# Side-chain requirements of a minibinder against a bacterial DUF4440 domain-containing protein

The surface that the binder covered on its target, a bacterial DUF4440 domain-containing protein, was made mostly of strands and their adjoining loops, with aromatic side chains lying among basic and amide groups. The binder was a helical miniprotein of 90 residues. All structures and binding effects described here were computed predictions, and experiments might show otherwise.

Target sequence: MSNTKAIEDLINGYATSEDSSFLIPNVTEDFLAVRPSGNPISAKGLVGMFDSKDLVAESSELIKTHKIEIYGEIAYAVFTLNEIFSYKGNKNKDLSTYTCIFKNENGTWKYSWMQRSQGTTDMTTWE

Starting binder sequence: SAFESLARGAERIIAQFTPKQLASPATQRVIEYIREMEAEQEERGELTEEEDFEAEERLMDLLSELLPELKKNGEEEAAAALQRLVFAFV

Predicted complex (target, then binder):
């Protein structure tokens, strides 16, 4: 499987995941997610939000993969999801753009970094 | 660490609020709560991981209780502001 295909599979897997089961095997030990507030959260913290049912993923759709760049055993990608999720009983719909870093660990690509931006994506401003 | 404090993260989002959103009494109550968290943090110094989680949970509980009331009362500007704040920590 090509490195590009492996990254695409990680993007699609995250985009279609509805619980913590995708993240657990697909993140590095040092994985960090940066939330729109700027406050980071570990994989354990994010999994905990799903497992406690505080966070409920209702639907998610990959709108566009803007970029995938691979440099040896490190890669990054930028993609936009249309997400509907609930947090502590409050529903939200967000057009989120993610910037992610991936590491290849012994032939397996995993998320090492995930950063979510809130809001609407307008590609005409990305020149 | 490279982490920003919980209060600074919330303040970053609040800085993006419109004047109408800032004028809302509900928004002002949240700002007051955040200032209280900042004062506690300065007094104690750096929070432990457990203390950070508990502070975040308290803030999220407050906001999650306020949101449905704002929506029910037709306070659309305040509801939009607080929803943005809640989901900045998700």
């Amino acid at each position: 499987m090509s490195n590009t295909k492996a990254i695409e599979d990680l993007i699609n897997g995250y985009a279609t995941s509805e619980d913590s089961s995708f993240l657990i095997p697909n993140v590095t030990e040092d994985f960090l997610a940066v939330r729109p507030s700027g406050n980071p959260i570990s994989a354990k913290g994010l999994v905990g939000m799903f497992d406690s049912k505080d966070l409920v993923a209702e639907s998610s759709e990959l709108i566009k993969t803007h970029k995938i760049e691979i440099y040896g055993e490190i890669a990054y990608a930028v993609f936009t999801l249309n997400e509907i999720f609930s947090y502590k009983g409050n529903k939200n719909k967000d057009l989120s753009t993610y910037t992610c870093i991936f590491k290849n660990e012994n032939g397996t690509w995993k998320y090492s970094w995930m950063q979510r931006s809130q809001g609407t994506t307008d590609m005409t401003t990305w020149e | 660490s490279a982490f920003e404090s919980l209060a600074r993260g919330a303040e970053r989002i609040i800085a993006q609020f419109t004047p109408k959103q800032l004028a809302s009494p509900a928004t002002q109550r949240v700002i007051e709560y955040i200032r209280e968290m900042e004062a506690e943090q300065e007094e104690r110094g750096e929070l432990t991981e457990e203390e950070d989680f508990e502070a975040e949970e308290r803030l999220m509980d407050l906001l999650s209780e306020l949101l449905p009331e704002l929506k029910k009362n037709g306070e659309e500007e305040a509801a939009a502001a607080l929803q943005r704040l809640v989901f900045a920590f998700v």

In the starting model, the binder's fourth helix ran past target Arg35, Tyr87, Lys88 and Asn90. Its fifth helix and C-terminus lay against target Phe85, Tyr87, Asn92 and the Pro36–Ser37 loop, which the first helix also touched. A script chose the edits, and each new design was built on and compared with the best so far, termed the working design.

## The periphery and the C-terminal segment

When p.Lys20Glu was introduced, the predicted complex with the target was essentially no different. Neither residue made a lasting target contact from this position in the binder's second helix, which probably explains why the charge reversal mattered so little. The edit was not kept.

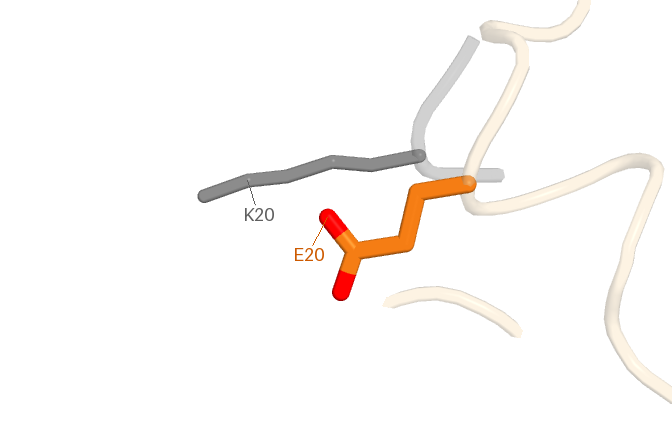
The site of p.Lys20Glu, with the old side chain in gray and the new in orange; target residues, blue in close-ups, were too distant to draw. Here and below, any dashes link polar atoms that lie close in one sampled model; the discussion ignores those that don't recur across predictions.

Under p.Arg84Thr, predicted binding was far worse. Arg84, in the binder's fifth helix, had hydrogen-bonded through its backbone to target Gln118, whereas the threonine design could not be placed reliably on the target. A backbone bond does not by itself explain a need for arginine, but the original residue stayed.

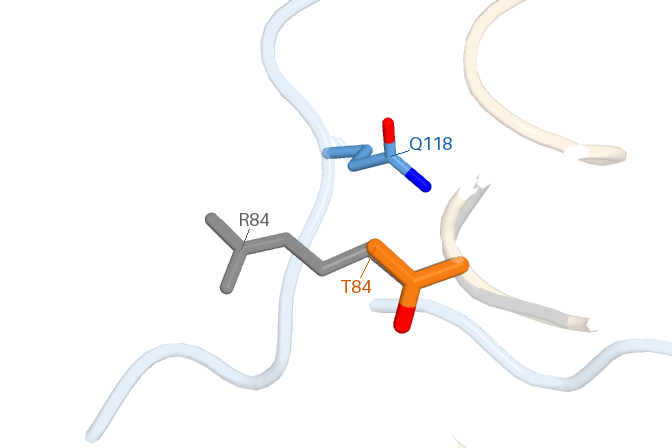
The p.Arg84Thr edit beside target Gln118.

The computed verdict on p.Arg84Gln was greatly reduced binding. Glutamine suits a helix better than threonine does, yet the arrangement against target Gln118 again gave way to an uncertain placement. Threonine's branching was therefore unlikely to be the whole explanation, and this edit was also discarded.

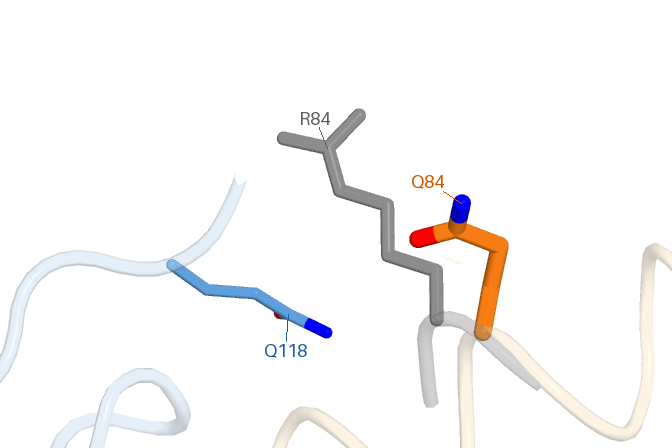
The p.Arg84Gln edit beside target Gln118.

With p.Glu4Thr/p.Ala88Ile introduced, the prediction for binding was severe impairment. Glu4, in the binder's first helix, had only grazed target Asn39, while Ala88 in the fifth had nestled against target Pro36 and Ser37 and hydrogen-bonded to Ser37 through its backbone. The edited binder had no dependable placement and was dropped. Isoleucine may have been too bulky for so close an approach, although the effects of the two edits could not be separated.

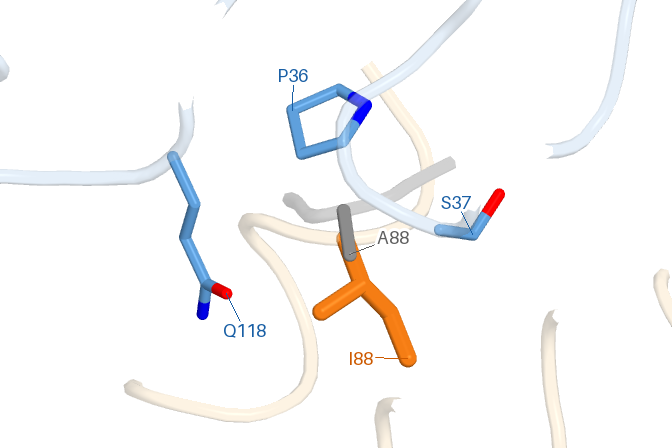
The p.Ala88Ile edit with target Pro36, Ser37 and Gln118.

When p.Arg84Glu was introduced, the modelled complex was much weaker. No reliable arrangement remained in which to assess the bond to target Gln118, and arginine was retained. All three replacements shortened the side chain and removed its positive charge, so reach or charge may have mattered in a way the contacts did not reveal.

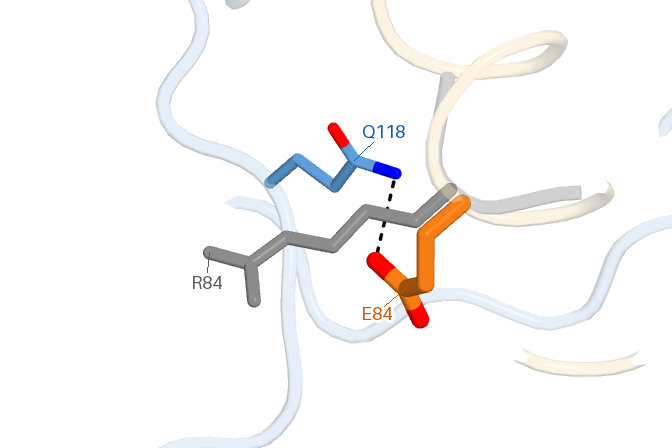
The p.Arg84Glu edit beside target Gln118.

Under p.Val90Trp, binding was predicted to be far worse. The binder's terminal valine had rested against target Leu55, Phe85 and Tyr87, with its backbone hydrogen-bonded to target Arg116. Tryptophan left the binder's position unresolved, suggesting that this hydrophobic patch could not accommodate an indole ring. Valine was kept.

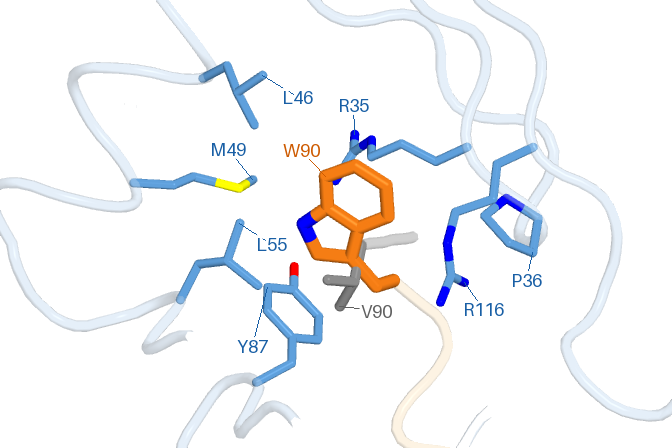
The p.Val90Trp edit among target residues including Met49, Leu55, Tyr87 and Arg116.

## The fourth helix and the scaffold behind it

The predicted verdict on p.Glu57His was reduced binding. Glu57, in the binder's fourth helix, had sat near the similarly charged target Asp54. Histidine only brushed target Lys88, while binder Glu56 gained a hydrogen bond to target Asn39. Relieving a repulsion might have been expected to help, so the contacts did not account for the decline. The starting binder remained the working design.

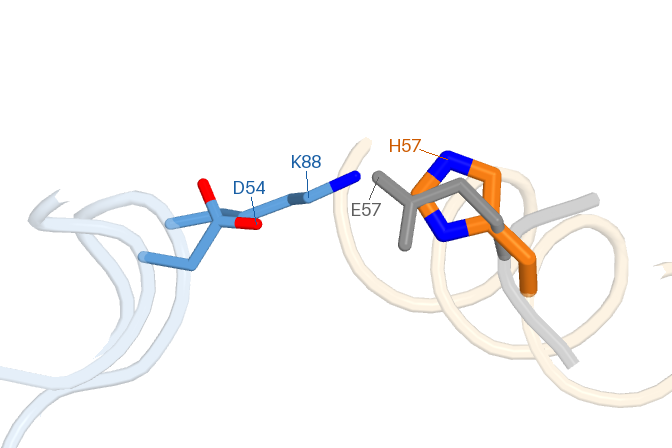
The p.Glu57His edit with target Asp54 and Lys88.

With p.Gln16Arg/p.Leu22Ala introduced, the prediction for binding was improvement. These positions, in the binder's first and second helices, had no persistent target contact before or after. Elsewhere, binder Ala2 settled against target Asn39 and binder Asp61 against target Lys88. Binder Phe87 lost its packing with target Lys91, and binder Val90 its backbone bond to target Arg116. The benefit was presumably indirect and could not be assigned to either edit alone. Both entered the working design.

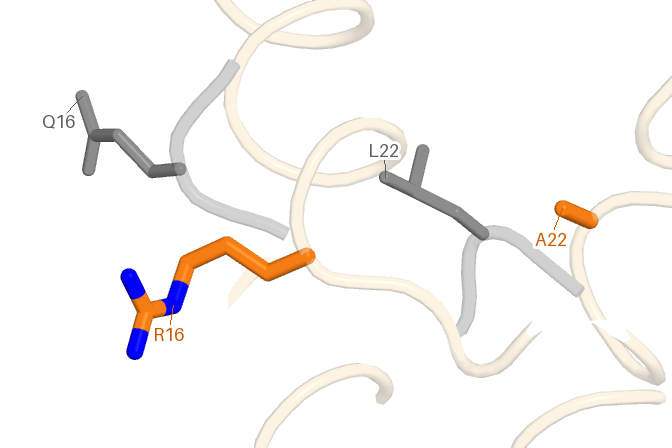
The p.Gln16Arg/p.Leu22Ala edits, with the old binder superposed on the new pose and no target residue near enough to draw.

When p.Met37Glu was introduced, the predicted complex was tighter. Neither methionine nor glutamate steadily engaged the target from the binder's third helix. Binder Glu56 exchanged its salt bridge with target Arg35 for a hydrogen bond to target Asn39, and binder Val90 lost contact with target Leu55. These shifts offered no clear explanation for the gain. The edit was carried forward.

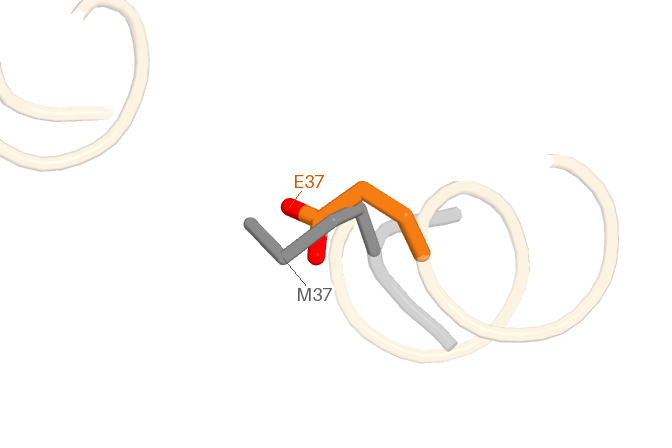
The site of p.Met37Glu, with no target residue within drawing distance.

## The aromatic patch and neighbouring asparagines

Under p.Phe87Tyr, modelled binding was worse. Phe87, in the binder's fifth helix, had lain against target Phe85, Tyr87, Asn90 and Asn92. Tyrosine preserved the backbone bond to target Arg116 but lost the packing with target Tyr87 and Asn90. Its hydroxyl adds both length and polarity and may have displaced the ring. Phenylalanine was retained.

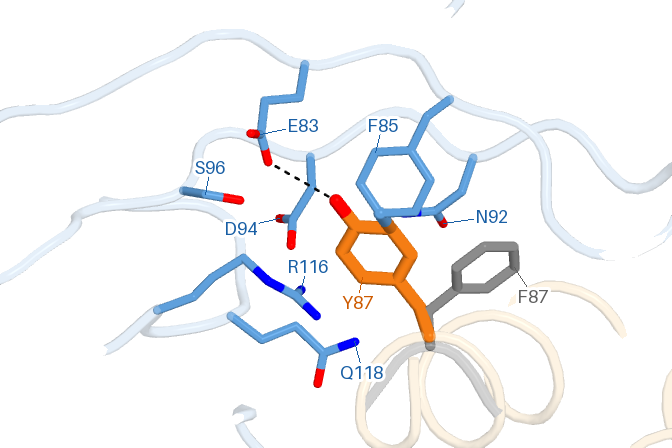
The p.Phe87Tyr edit among target residues including Phe85, Asn92, Asp94 and Arg116.

The computed verdict on p.Glu56Gln/p.Val90Glu was greatly reduced binding. Binder position 56 lost its hydrogen bond to target Asn39 and, as glutamine, merely skimmed target Arg35. At the binder's terminus, where valine had touched target Tyr87, glutamate met target Phe85 as well and formed a salt bridge with target Arg116. Binder Glu57 and Met60 also gained contacts with target Lys88, and binder Val86 with target Tyr87. Burying a carboxylate among aromatic rings may have cost more than these contacts returned, but the lost charge at position 56 could also have contributed. Neither edit was kept.

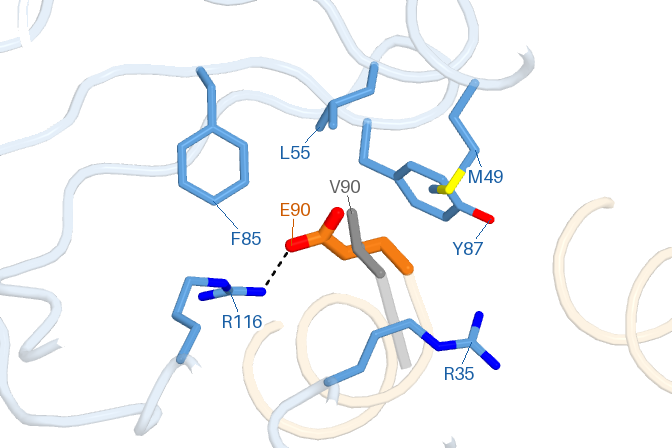
The p.Val90Glu edit among target residues including Leu55, Phe85, Tyr87 and Arg116.

With p.Leu67Glu introduced, the expected result for binding was severe impairment. Both side chains lay against target Asn90 from the binder's fourth helix, but the edited binder lost the hydrogen bond from its Gln83 to target Asn92. Binder Glu56 switched from target Asn39 back to Arg35, and binder Phe53 and Val86 gained packing with target Ile41 and Tyr87, respectively. A charged group was probably a poor substitute for leucine's nonpolar surface, and the edit was rejected.

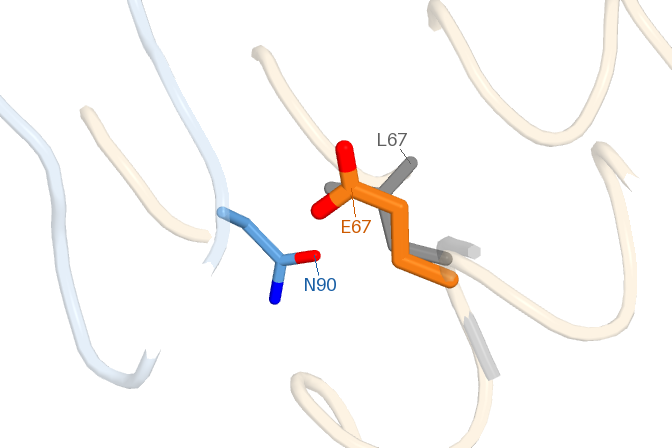
The p.Leu67Glu edit beside target Asn90.

When p.Gln83Trp was introduced, the modelled complex was weaker. From the binder's fifth helix, Gln83 had hydrogen-bonded to target Asn92 and the backbone of target Lys91, whereas tryptophan simply leaned on Asn92. Binder Ser5 gained a hydrogen bond to target Asn39, binder Phe53 met target Ile41, and binder Glu56 again traded target Asn39 for Arg35. These changes apparently did not compensate for the amide's lost bonds, so glutamine stayed.

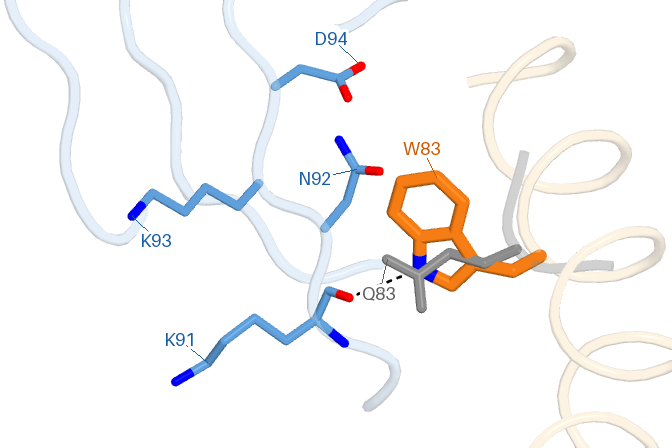
The p.Gln83Trp edit with target Lys91, Asn92, Lys93 and Asp94.

Under p.Pro68Thr, predicted binding was better. Proline, in the binder's fourth helix, had scarcely reached target Asn90, but threonine hydrogen-bonded to it. Binder Phe53 packed against target Ile41, binder Val90 regained target Leu55, and binder Glu56 left target Asn39 to restore its salt bridge with Arg35. Binder Phe87 gave up its backbone bond to target Arg116. The new polar contact plausibly helped, as might the removal of proline's constraint on the helix. The edit joined the working design.

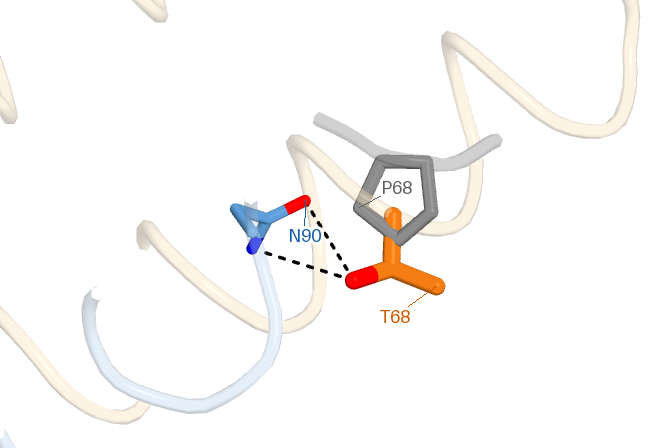
The p.Pro68Thr edit beside target Asn90.

## The N-terminal rim and the face around target Tyr87

The predicted verdict on p.Ser1Gln was essentially unchanged binding. Both versions of the binder's first residue made only glancing contact with target Asn39, consistent with a loose chain end that contributed little. Serine was left in place.

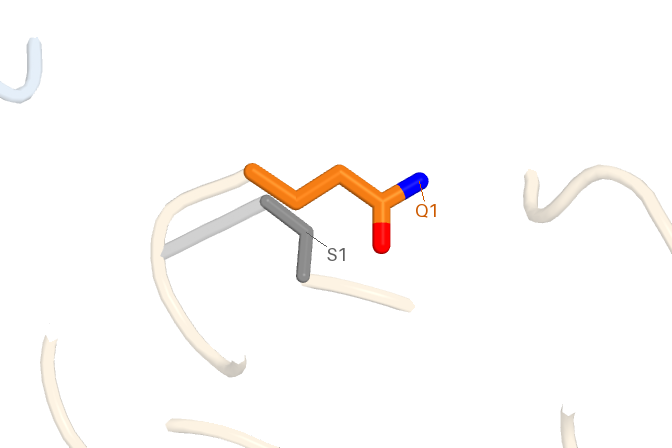
The site of p.Ser1Gln, with no target residue close enough to draw.

With p.Ser64Trp introduced, the prediction for binding was severe impairment. Ser64, in the binder's fourth helix, had touched target Lys88 and hydrogen-bonded through its backbone to target Asn90. Tryptophan spread over target Tyr87, Lys88 and Asn90, but that bond disappeared, as did the packing of binder Asp61 against Lys88. The large ring may have prevented the helix from seating closely, and it was not kept.

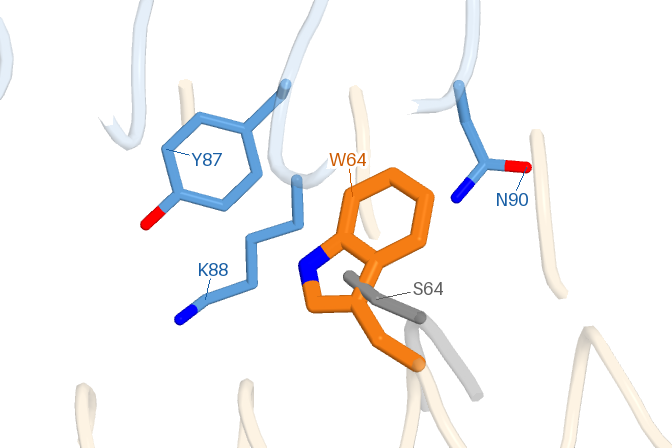
The p.Ser64Trp edit with target Tyr87, Lys88 and Asn90.

When p.Phe87Trp was introduced, the computed complex was weaker. The binder's new ring kept the contacts with target Phe85, Tyr87 and Asn92, lost Asn90, and reached Leu55 and Gln118. The residue also hydrogen-bonded to target Asp94 and, through its backbone, to target Arg116. Like tyrosine, tryptophan is larger than phenylalanine and carries a polar group, and both gave up target Asn90, suggesting that fit mattered more than added contacts. The edit was discarded.

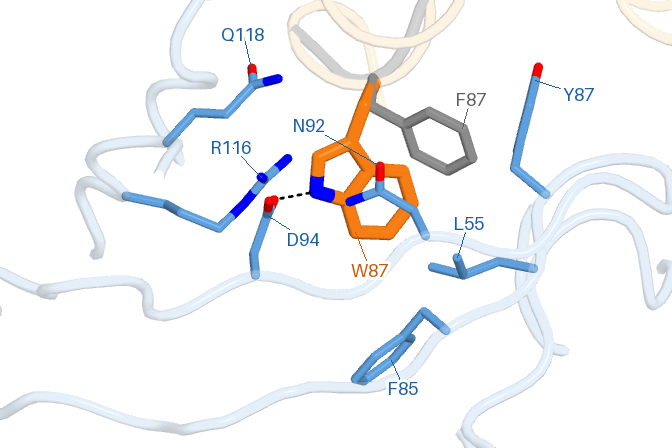
The p.Phe87Trp edit with target Leu55, Phe85, Tyr87, Asn92, Asp94, Arg116 and Gln118.

## The interface as a whole

The best design overall carried p.Gln16Arg/p.Leu22Ala/p.Met37Glu/p.Pro68Thr. It was predicted to bind far better than the starting binder, and its interface was modelled with confidence.

Final binder sequence: SAFESLARGAERIIARFTPKQAASPATQRVIEYIREEEAEQEERGELTEEEDFEAEERLMDLLSELLTELKKNGEEEAAAALQRLVFAFV

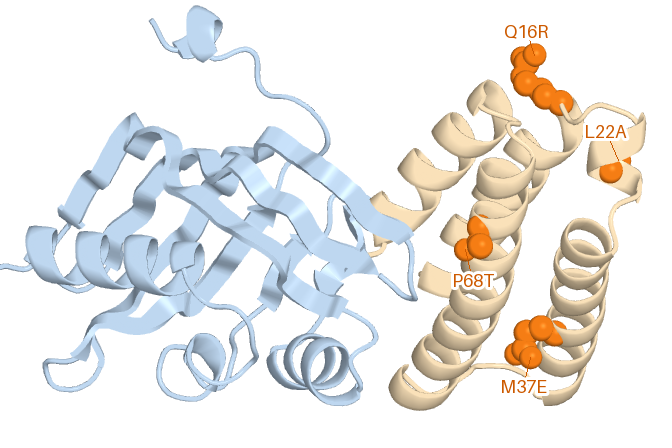
The whole final complex, with the target in pale blue, the binder in pale orange and the side chains that differ from the start as orange spheres.

The predictions favored an interface carried by the binder's fourth and fifth helices and C-terminus. Its nonpolar part called for phenylalanine at binder position 87 against target Phe85 and Tyr87, a compact hydrophobic residue at 90, and leucine at 67. Its polar part called for glutamine at binder position 83, facing target Lys91 and Asn92, and threonine at 68, facing target Asn90. Binder Glu56 and Asp61 paired with target Arg35 and Lys88, although neither was tested alone. A small residue was preferred at binder position 64 and probably at 88, where the backbone itself bonded to the target.

For reasons the contacts left unclear, the predictions also favored binder Arg84, Glu57 and Glu37, and Arg16 together with Ala22. They argued against tryptophan at binder positions 64, 83 and 90, a larger ring at 87, and an acidic side chain at 67 or, less certainly, at 90. On this surface, added bulk and extra contacts were poor guides to better predicted binding.